Mutations in a nanobody modelled against a DivIVA domain-containing protein

The starting design was a 126-residue nanobody that sat with CDR2, CDR3 and part of its framework against a DivIVA domain-containing protein from Mycobacteriaceae. All structures and effects on binding described here came from computational prediction, not from experiments. Residues are numbered sequentially along each chain, without an antibody numbering scheme.

Target sequence: MDRRRIGDGRSAARTRSVRLRSQSMSEPSGGLTADAVRSATFSKPPLGKRGYDPKSVRDFLALTARRLEGRGHLCAADVRSIRFPKPPLGRRGYHDGEVDEYMVTVAAAIAALDGQ

Starting nanobody: EVQLVESGGGLVQPGGSLRLSCAASGRTFSLFDMAWFRQAPGQEREFVAGISVTLGLTLYADSVRGRFTNSRDNSKNTLYLQMNSLRAEDTAVYYCAAARDIVFDREDYEPGMDYWGQGTLVTVSS

This is the structural model for those sequences.
């Protein structure tokens, strides 16, 4: 029953005064989140196209997610310069057009962090 | 299974340049992600620059971005760090490190590295 939280009077104190004011806006400005990046999915490319290697795309998105969490070293220039390889021969990866479009969103989000 | 040997450290004046080399031995150099770390006296080891093999991407700590260039020559099994516009704050022992898995996907730089060199000292002093 008695957690240190009720009897301590410390980190909870920050919640009771500051948190009330954070409720003034019902819908904060939407931005790309680490969770959204980790859950992103892409279609397969059209028949006859190989697309991008899924592992390479997922690894890059993991770096993106880490940066959105305030860690890591990814910057907007890195997003603009990334070139995804094709998947292994005989396999179809992620739709390159869909990935490219998503990278525009990623670049904008990372650039906003670089400006802070 | 992989041995890393740094070279190219030394004494250089502020504003000067230096190129570090990390020679790798072993059969699978081209499969490893590689990075440079540095440690100044009394400080924790910090990430400087890293190269992801899979992504072909080089990442830099903010403190060195624009001044340092990390590159890799697979035909010579060598990682290079070109350091320009050196400052006193760059004085440190520089370490080359390598990992079999993608290190940059992990929380902290250091715990993900499988192999480390012995270090090479860079002193920036007038």
């Amino acid at each position: 029953m008695d957690r240190r939280r009720i009897g301590d009077g410390r980190s909870a104190a920050r919640t009771r005064s500051v948190r009330l004011r954070s409720q003034s806006m019902s819908e904060p400005s939407g931005g790309l989140t680490a969770d959204a990046v980790r859950s992103a999915t892409f279609s397969k490319p059209p028949l006859g196209k190989r697309g991008y290697d899924p592992k390479s795309v997922r690894d890059f998105l993991a770096l993106t997610a880490r940066r959105l969490e305030g860690r890591g070293h990814l910057c907007a220039a890195d997003v603009r310069s990334i070139r995804f390889p094709k998947p292994p021969l005989g396999r179809r990866g992620y739709h390159d057009g869909e990935v490219d479009e998503y990278m525009v969103t990623v670049a904008a989000a990372i650039a906003a962090l670089d400006g802070q | 299974e992989v041995q890393l040997v740094e070279s190219g450290g030394g004494l250089v004046q502020p504003g000067g340049s230096l190129r570090l080399s990390c020679a790798a031995s072993g059969r699978t150099f081209s499969l490893f992600d590689m990075a440079w770390f540095r440690q100044a006296p009394g400080q924790e080891r910090e990430f400087v620059a890293g190269i992801s093999v899979t992504l072909g991407l080089t990442l830099y700590a903010d403190s060195v971005r624009g001044r340092f260039t990390n590159s890799r020559d697979n035909s010579k099994n060598t990682l290079y760090l070109q350091m320009n516009s050196l400052r006193a704050e760059d004085t440190a022992v520089y370490y080359c490190a390598a990992a079999r898995d993608i290190v940059f996907d992990r929380e902290d730089y250091e715990p993900g590295m499988d192999y480390w060199g012995q270090g090479t000292l860079v002193t920036v002093s007038s």

CDR2 lay against the target's helical residues Ser56, Asp59, Phe60 and Asp78 and the loop residue Ile82. CDR3 reached the target's Asp59, Arg66, Arg71 and His73, while the framework residues Phe47 and Arg65 met the loop around His73. Each candidate was made from, and compared with, the best design so far, called the reference. All mutations were in the nanobody.

The first candidate, L55I/I102E, was expected to be a weaker binder than the starting design. In the reference, Leu55 of CDR2 nestled among the target's Ser56, Asp59, Phe60 and Ile82, and Ile102 of CDR3 rested on Asp59. The candidate could not be placed reliably, so its contacts were unknown. Glutamate may have been repelled by Asp59, although altered branching at position 55 could also have mattered.

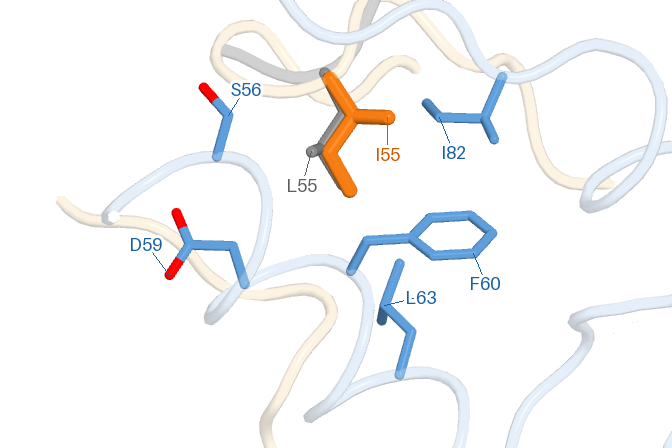
L55I laid onto the reference pose near Ser56, Asp59, Phe60 and Ile82, with the old side chain gray, the new one orange and target residues blue. Each close-up shows one of several predicted models, with close polar atoms joined by dashes; the description keeps to bonds found in a majority of the models.

T54V was expected to give a much weaker binder. Thr54 in CDR2 had touched the target's Ser56, and with valine no dependable pose emerged. Valine has nearly the shape of threonine but lacks its hydroxyl, suggesting that this polar part of the helix favored a hydrogen-bonding neighbor.

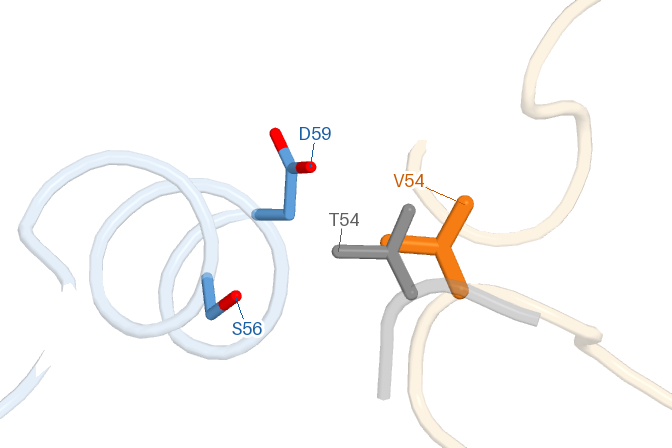
T54V beside the target's Ser56 and Asp59.

For L55Q/L59K, the expectation was a far weaker binder. Leu59 had lain against the target's Leu74, so both mutations put polar groups where leucines had met hydrophobic surface. Lost nonpolar packing was a plausible cause, though the candidate's position was too uncertain to confirm it.

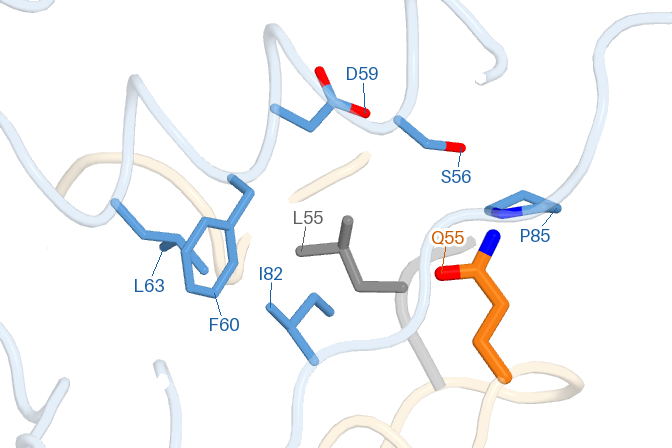
L55Q laid onto the reference pose near the target's Asp59, Phe60, Leu63 and Ile82.

L57H/L59R was likewise expected to be a much weaker binder. Leu57 of CDR2 had contacted the target's Phe60 and Asp78, with Leu59 next to it on Leu74. No convincing complex formed in the model, perhaps because histidine and arginine are costly to bury against nonpolar side chains.

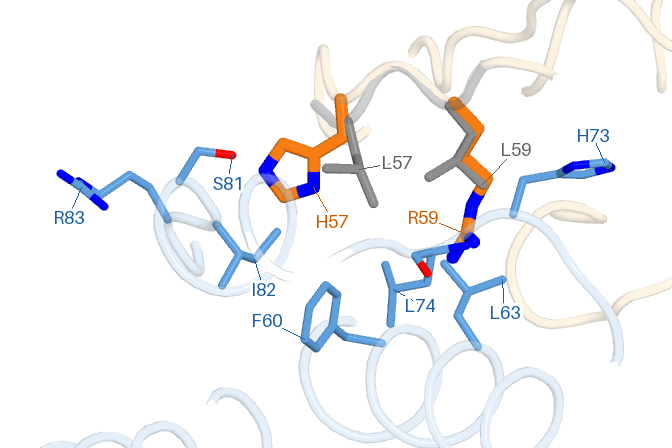
L57H/L59R laid onto the reference pose near the target's Phe60, Leu63, His73 and Leu74.

With L55Y/L59I, the nanobody was expected to be a far weaker binder. Its placement was again unresolved, even though both side chains remained largely hydrophobic. Tyrosine may have been too bulky beside the target's Phe60 and Ile82, or isoleucine the wrong shape for Leu74.

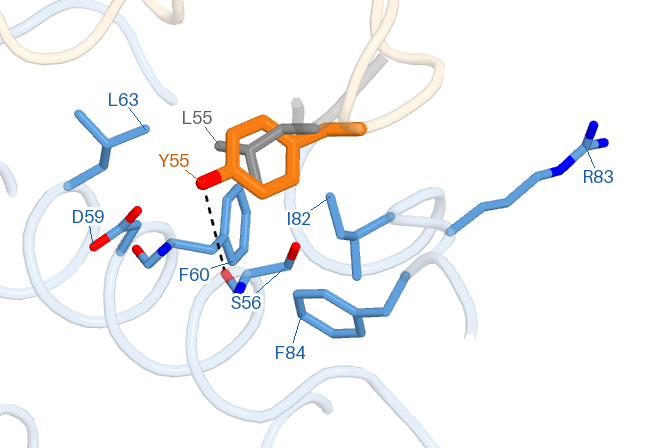
L55Y among the target's Ser56, Asp59, Phe60, Ile82 and Phe84.

The candidate L55Y/D105E was expected to be a considerably weaker binder, and had no trustworthy pose. Asp105 in CDR3 had hydrogen-bonded to the target's Arg66 through its backbone, which glutamate could in principle also do. Suspicion therefore fell on the recurring tyrosine, although it was never tested alone.

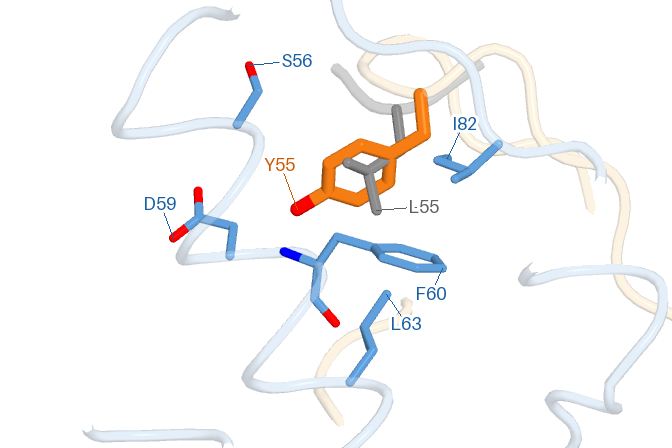
L55Y beside the target's Ser56, Asp59, Phe60, Leu63 and Ile82.

A far weaker binder was expected from L55M/L57K. Methionine kept position 55 nonpolar, and lysine might have paired with the target's Asp78, yet the model found no settled arrangement. Extra flexibility, or a charge beside the target's Phe60, may have outweighed any such attraction.

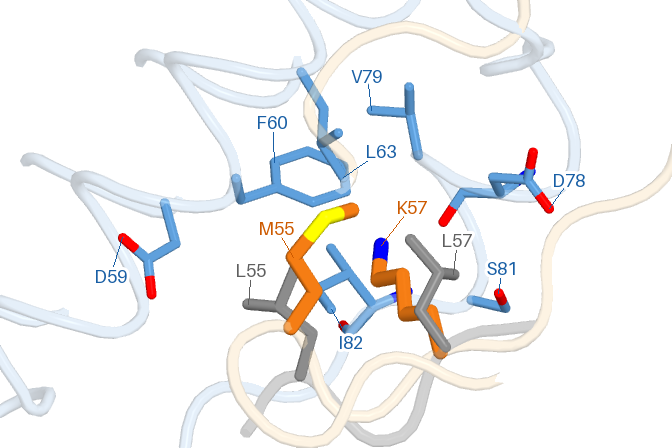
L55M/L57K laid onto the reference pose near the target's Phe60, Asp78 and Ile82.

L59S/R106Y was also expected to be a much weaker binder, with no reliable placement. Serine was probably too short to cover the target's Leu74 as Leu59 had. Arg106 in CDR3 had bonded to the target's Arg66 through its backbone, leaving the effect of tyrosine there unclear.

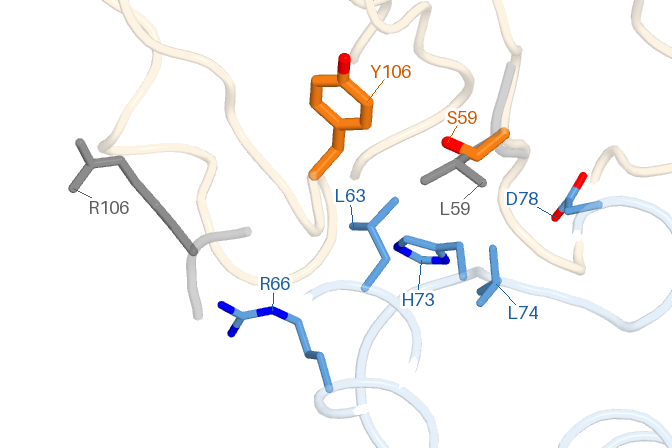
L59S/R106Y laid onto the reference pose near the target's Arg66, His73 and Leu74.

T54S/E107A was expected to be a stronger binder, and replaced the starting design as the reference. Where Thr54 had leaned on the target's Ser56, Ser54 made a hydrogen bond to Asp59. In CDR3, Glu107 had formed a salt bridge with the target's Arg71, whereas Ala107 only grazed Arg66, and the backbone bond from Asp105 to Arg66 disappeared too. The salt bridge was thus dispensable in this combination. The new bond fitted a preference for a hydroxyl at position 54, but neither mutation could be credited separately.

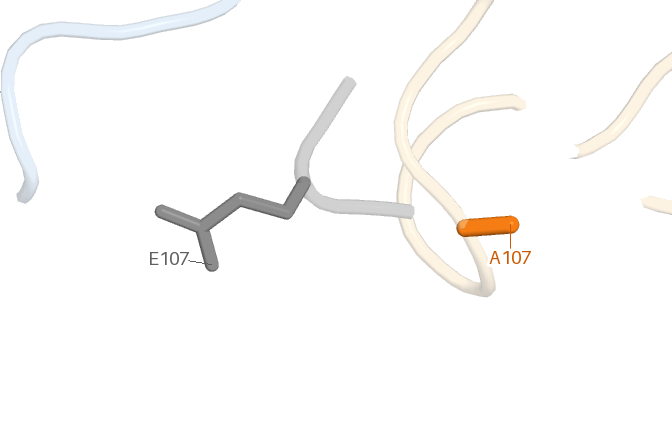
E107A with the previous nanobody laid onto the new pose, and no target residue close enough to be drawn.

Adding S52V in CDR2 was expected to yield a stronger binder, and this mutation was carried forward. Neither serine nor valine held a lasting contact with the target. However, Ser54 gained a backbone hydrogen bond to the target's Ser56, and Leu59 came against His73. Valine may therefore have acted indirectly, by adjusting or steadying the loop.

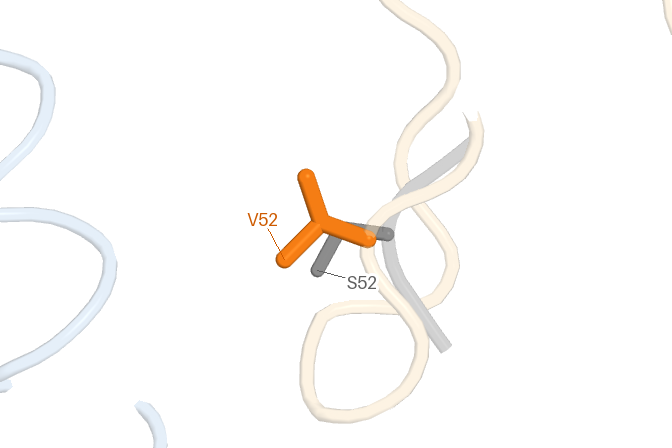
S52V, with no target residue close enough to be drawn.

With I102S/F104W, a stronger binder was expected, and the candidate became the reference. In the preceding design, neither Ile102 nor Phe104 engaged the target consistently. Ser102 now hydrogen-bonded to the target's Asp59, and Trp104 lay across Asp59 and Leu63, while Ser54 settled against Lys55 and Ser56. A small hydroxyl group suits a carboxylate and a broad ring can cover a helix face, so either mutation could have helped. The gain came despite the nanobody's Asp33, in CDR1, approaching the similarly charged Asp59.

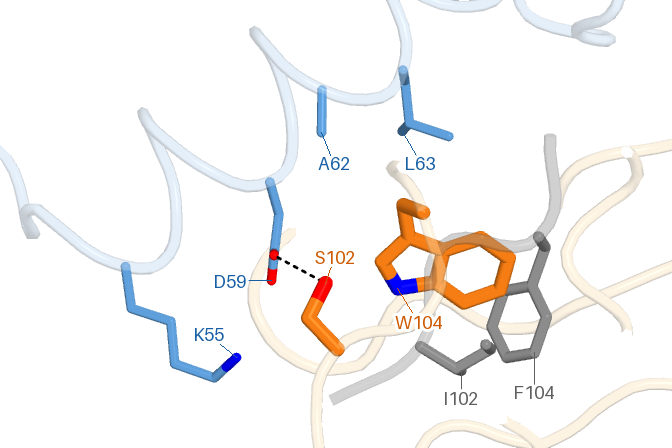
I102S/F104W with the previous nanobody laid onto the new pose, near the target's Lys55, Asp59, Ala62 and Leu63.

L57I/D105Y was expected to be a weaker binder than this reference. Position 57 exchanged the target's Asp78 for Phe60, and Tyr105 spread over Asp59, Ala62 and Leu63, where Asp105 had only brushed Ala62 and Arg66. The pose shifted, bringing Leu55 onto the target's Leu63, adding a bond from Tyr109 to His73 and easing the repulsion at Asp33. Ser54, however, lost its contact with Lys55 and its backbone bond to Ser56. The added packing apparently did not repay the disturbance of CDR2.

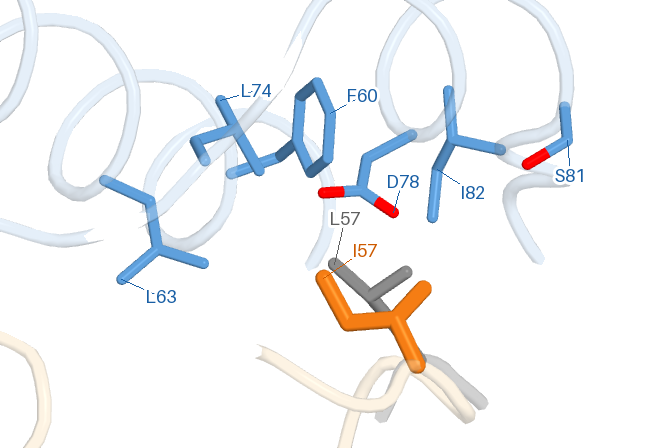
L57I near the target's Phe60, Leu74, Asp78 and Ile82.

For L55H/Y109I, the expected result was a weaker binder. His55 retained the target's Ser56, Phe60 and Ile82 but lost Asp59 and Phe84, which Leu55 reached in the reference. Tyr109 in CDR3 had rested on the target's Leu63 and His73 and hydrogen-bonded to the His73 backbone; Ile109, lacking both ring and hydroxyl, kept none of this. These losses seemingly outweighed relief at Asp33 and new contacts from Val52 to Asp59, Leu57 to Phe60 and Ala107 to Arg66.

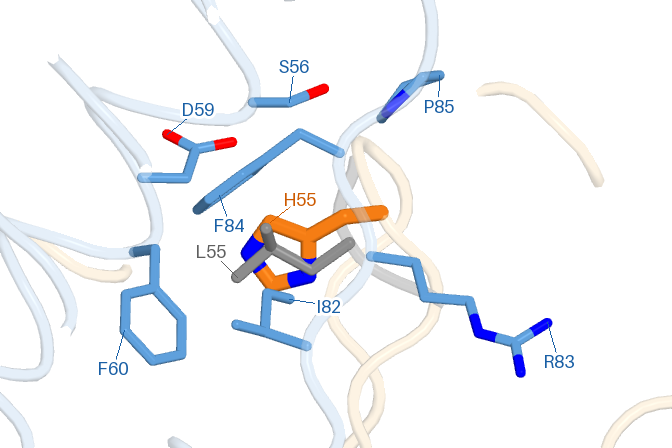
L55H among the target's Ser56, Asp59, Phe60, Ile82 and Phe84.

R106N was expected to be neither a stronger nor a weaker binder, so the reference stood. Arginine and asparagine both just skimmed the target's Arg66, suggesting that neither length nor positive charge was needed at this peripheral position.

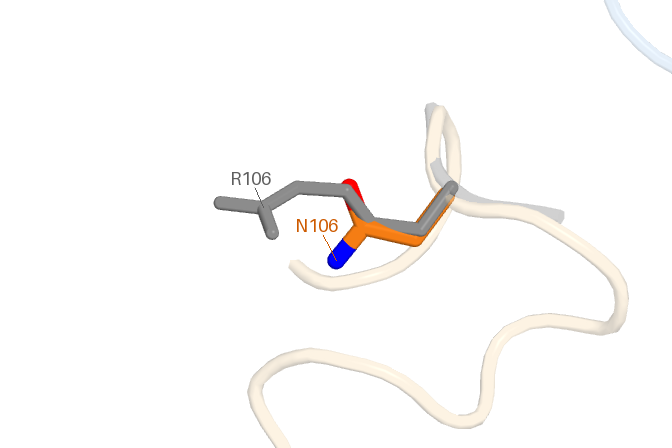
R106N, with no target residue close enough to be drawn.

R106K/A107I was expected to be a much weaker binder. Lys106 remained marginal to the target's Arg66, and Ile107 lost even the light touch that alanine had there. Ser54 again gave up Lys55 and its backbone bond to Ser56. New contacts from Leu55 to Leu63, Leu57 to Phe60 and Tyr60 to His73 did not compensate, nor did relief at Asp33. Since position 106 had tolerated asparagine, isoleucine was the likelier cause, although the contacts did not explain the size of the decline.

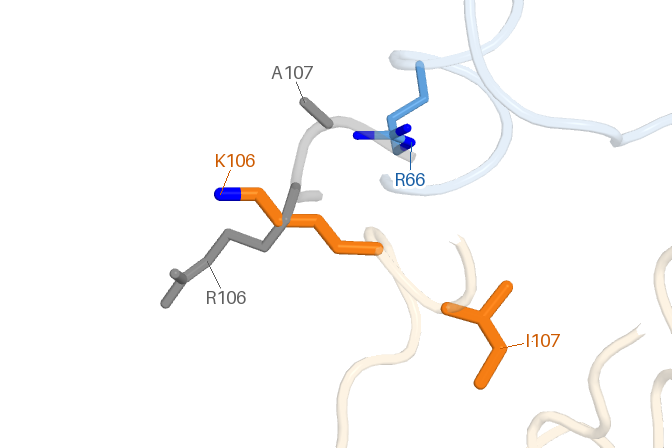
R106K/A107I near the target's Arg66.

The best design overall carried S52V/T54S/I102S/F104W/E107A. It was expected to be a far stronger binder than the starting nanobody, and its interface was predicted with confidence.

Final nanobody: EVQLVESGGGLVQPGGSLRLSCAASGRTFSLFDMAWFRQAPGQEREFVAGIVVSLGLTLYADSVRGRFTNSRDNSKNTLYLQMNSLRAEDTAVYYCAAARDSVWDRADYEPGMDYWGQGTLVTVSS

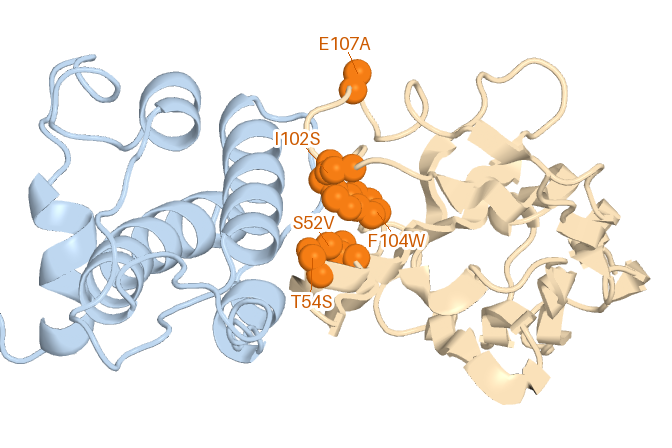
The whole final complex, with the target pale blue, the nanobody pale orange and side chains that differ from the start shown as orange spheres.

Taken together, the predictions favored small hydroxyl side chains at nanobody positions 54 and 102 to bond with the target's Asp59, and tryptophan at 104 over Asp59 and Leu63. They favored leucine at 55 against Phe60, Ile82 and Phe84, at 57 beside Asp78, and at 59 against Leu63 and Leu74. Every candidate replacing one of these leucines fared worse, though each carried a second mutation. The target's His73 loop was held by Phe47, Asp108, Tyr109 and Arg65, the last also forming a salt bridge with Asp78. Valine was preferred at 52, and the best designs had alanine at 107. The changes to avoid, by these predictions, were removing the hydroxyl at 54 and, less certainly, replacing the CDR2 leucines or Tyr109, placing an acid at 102, or adding bulk at 105 or 107 that could pull Ser54 away from the target's helix.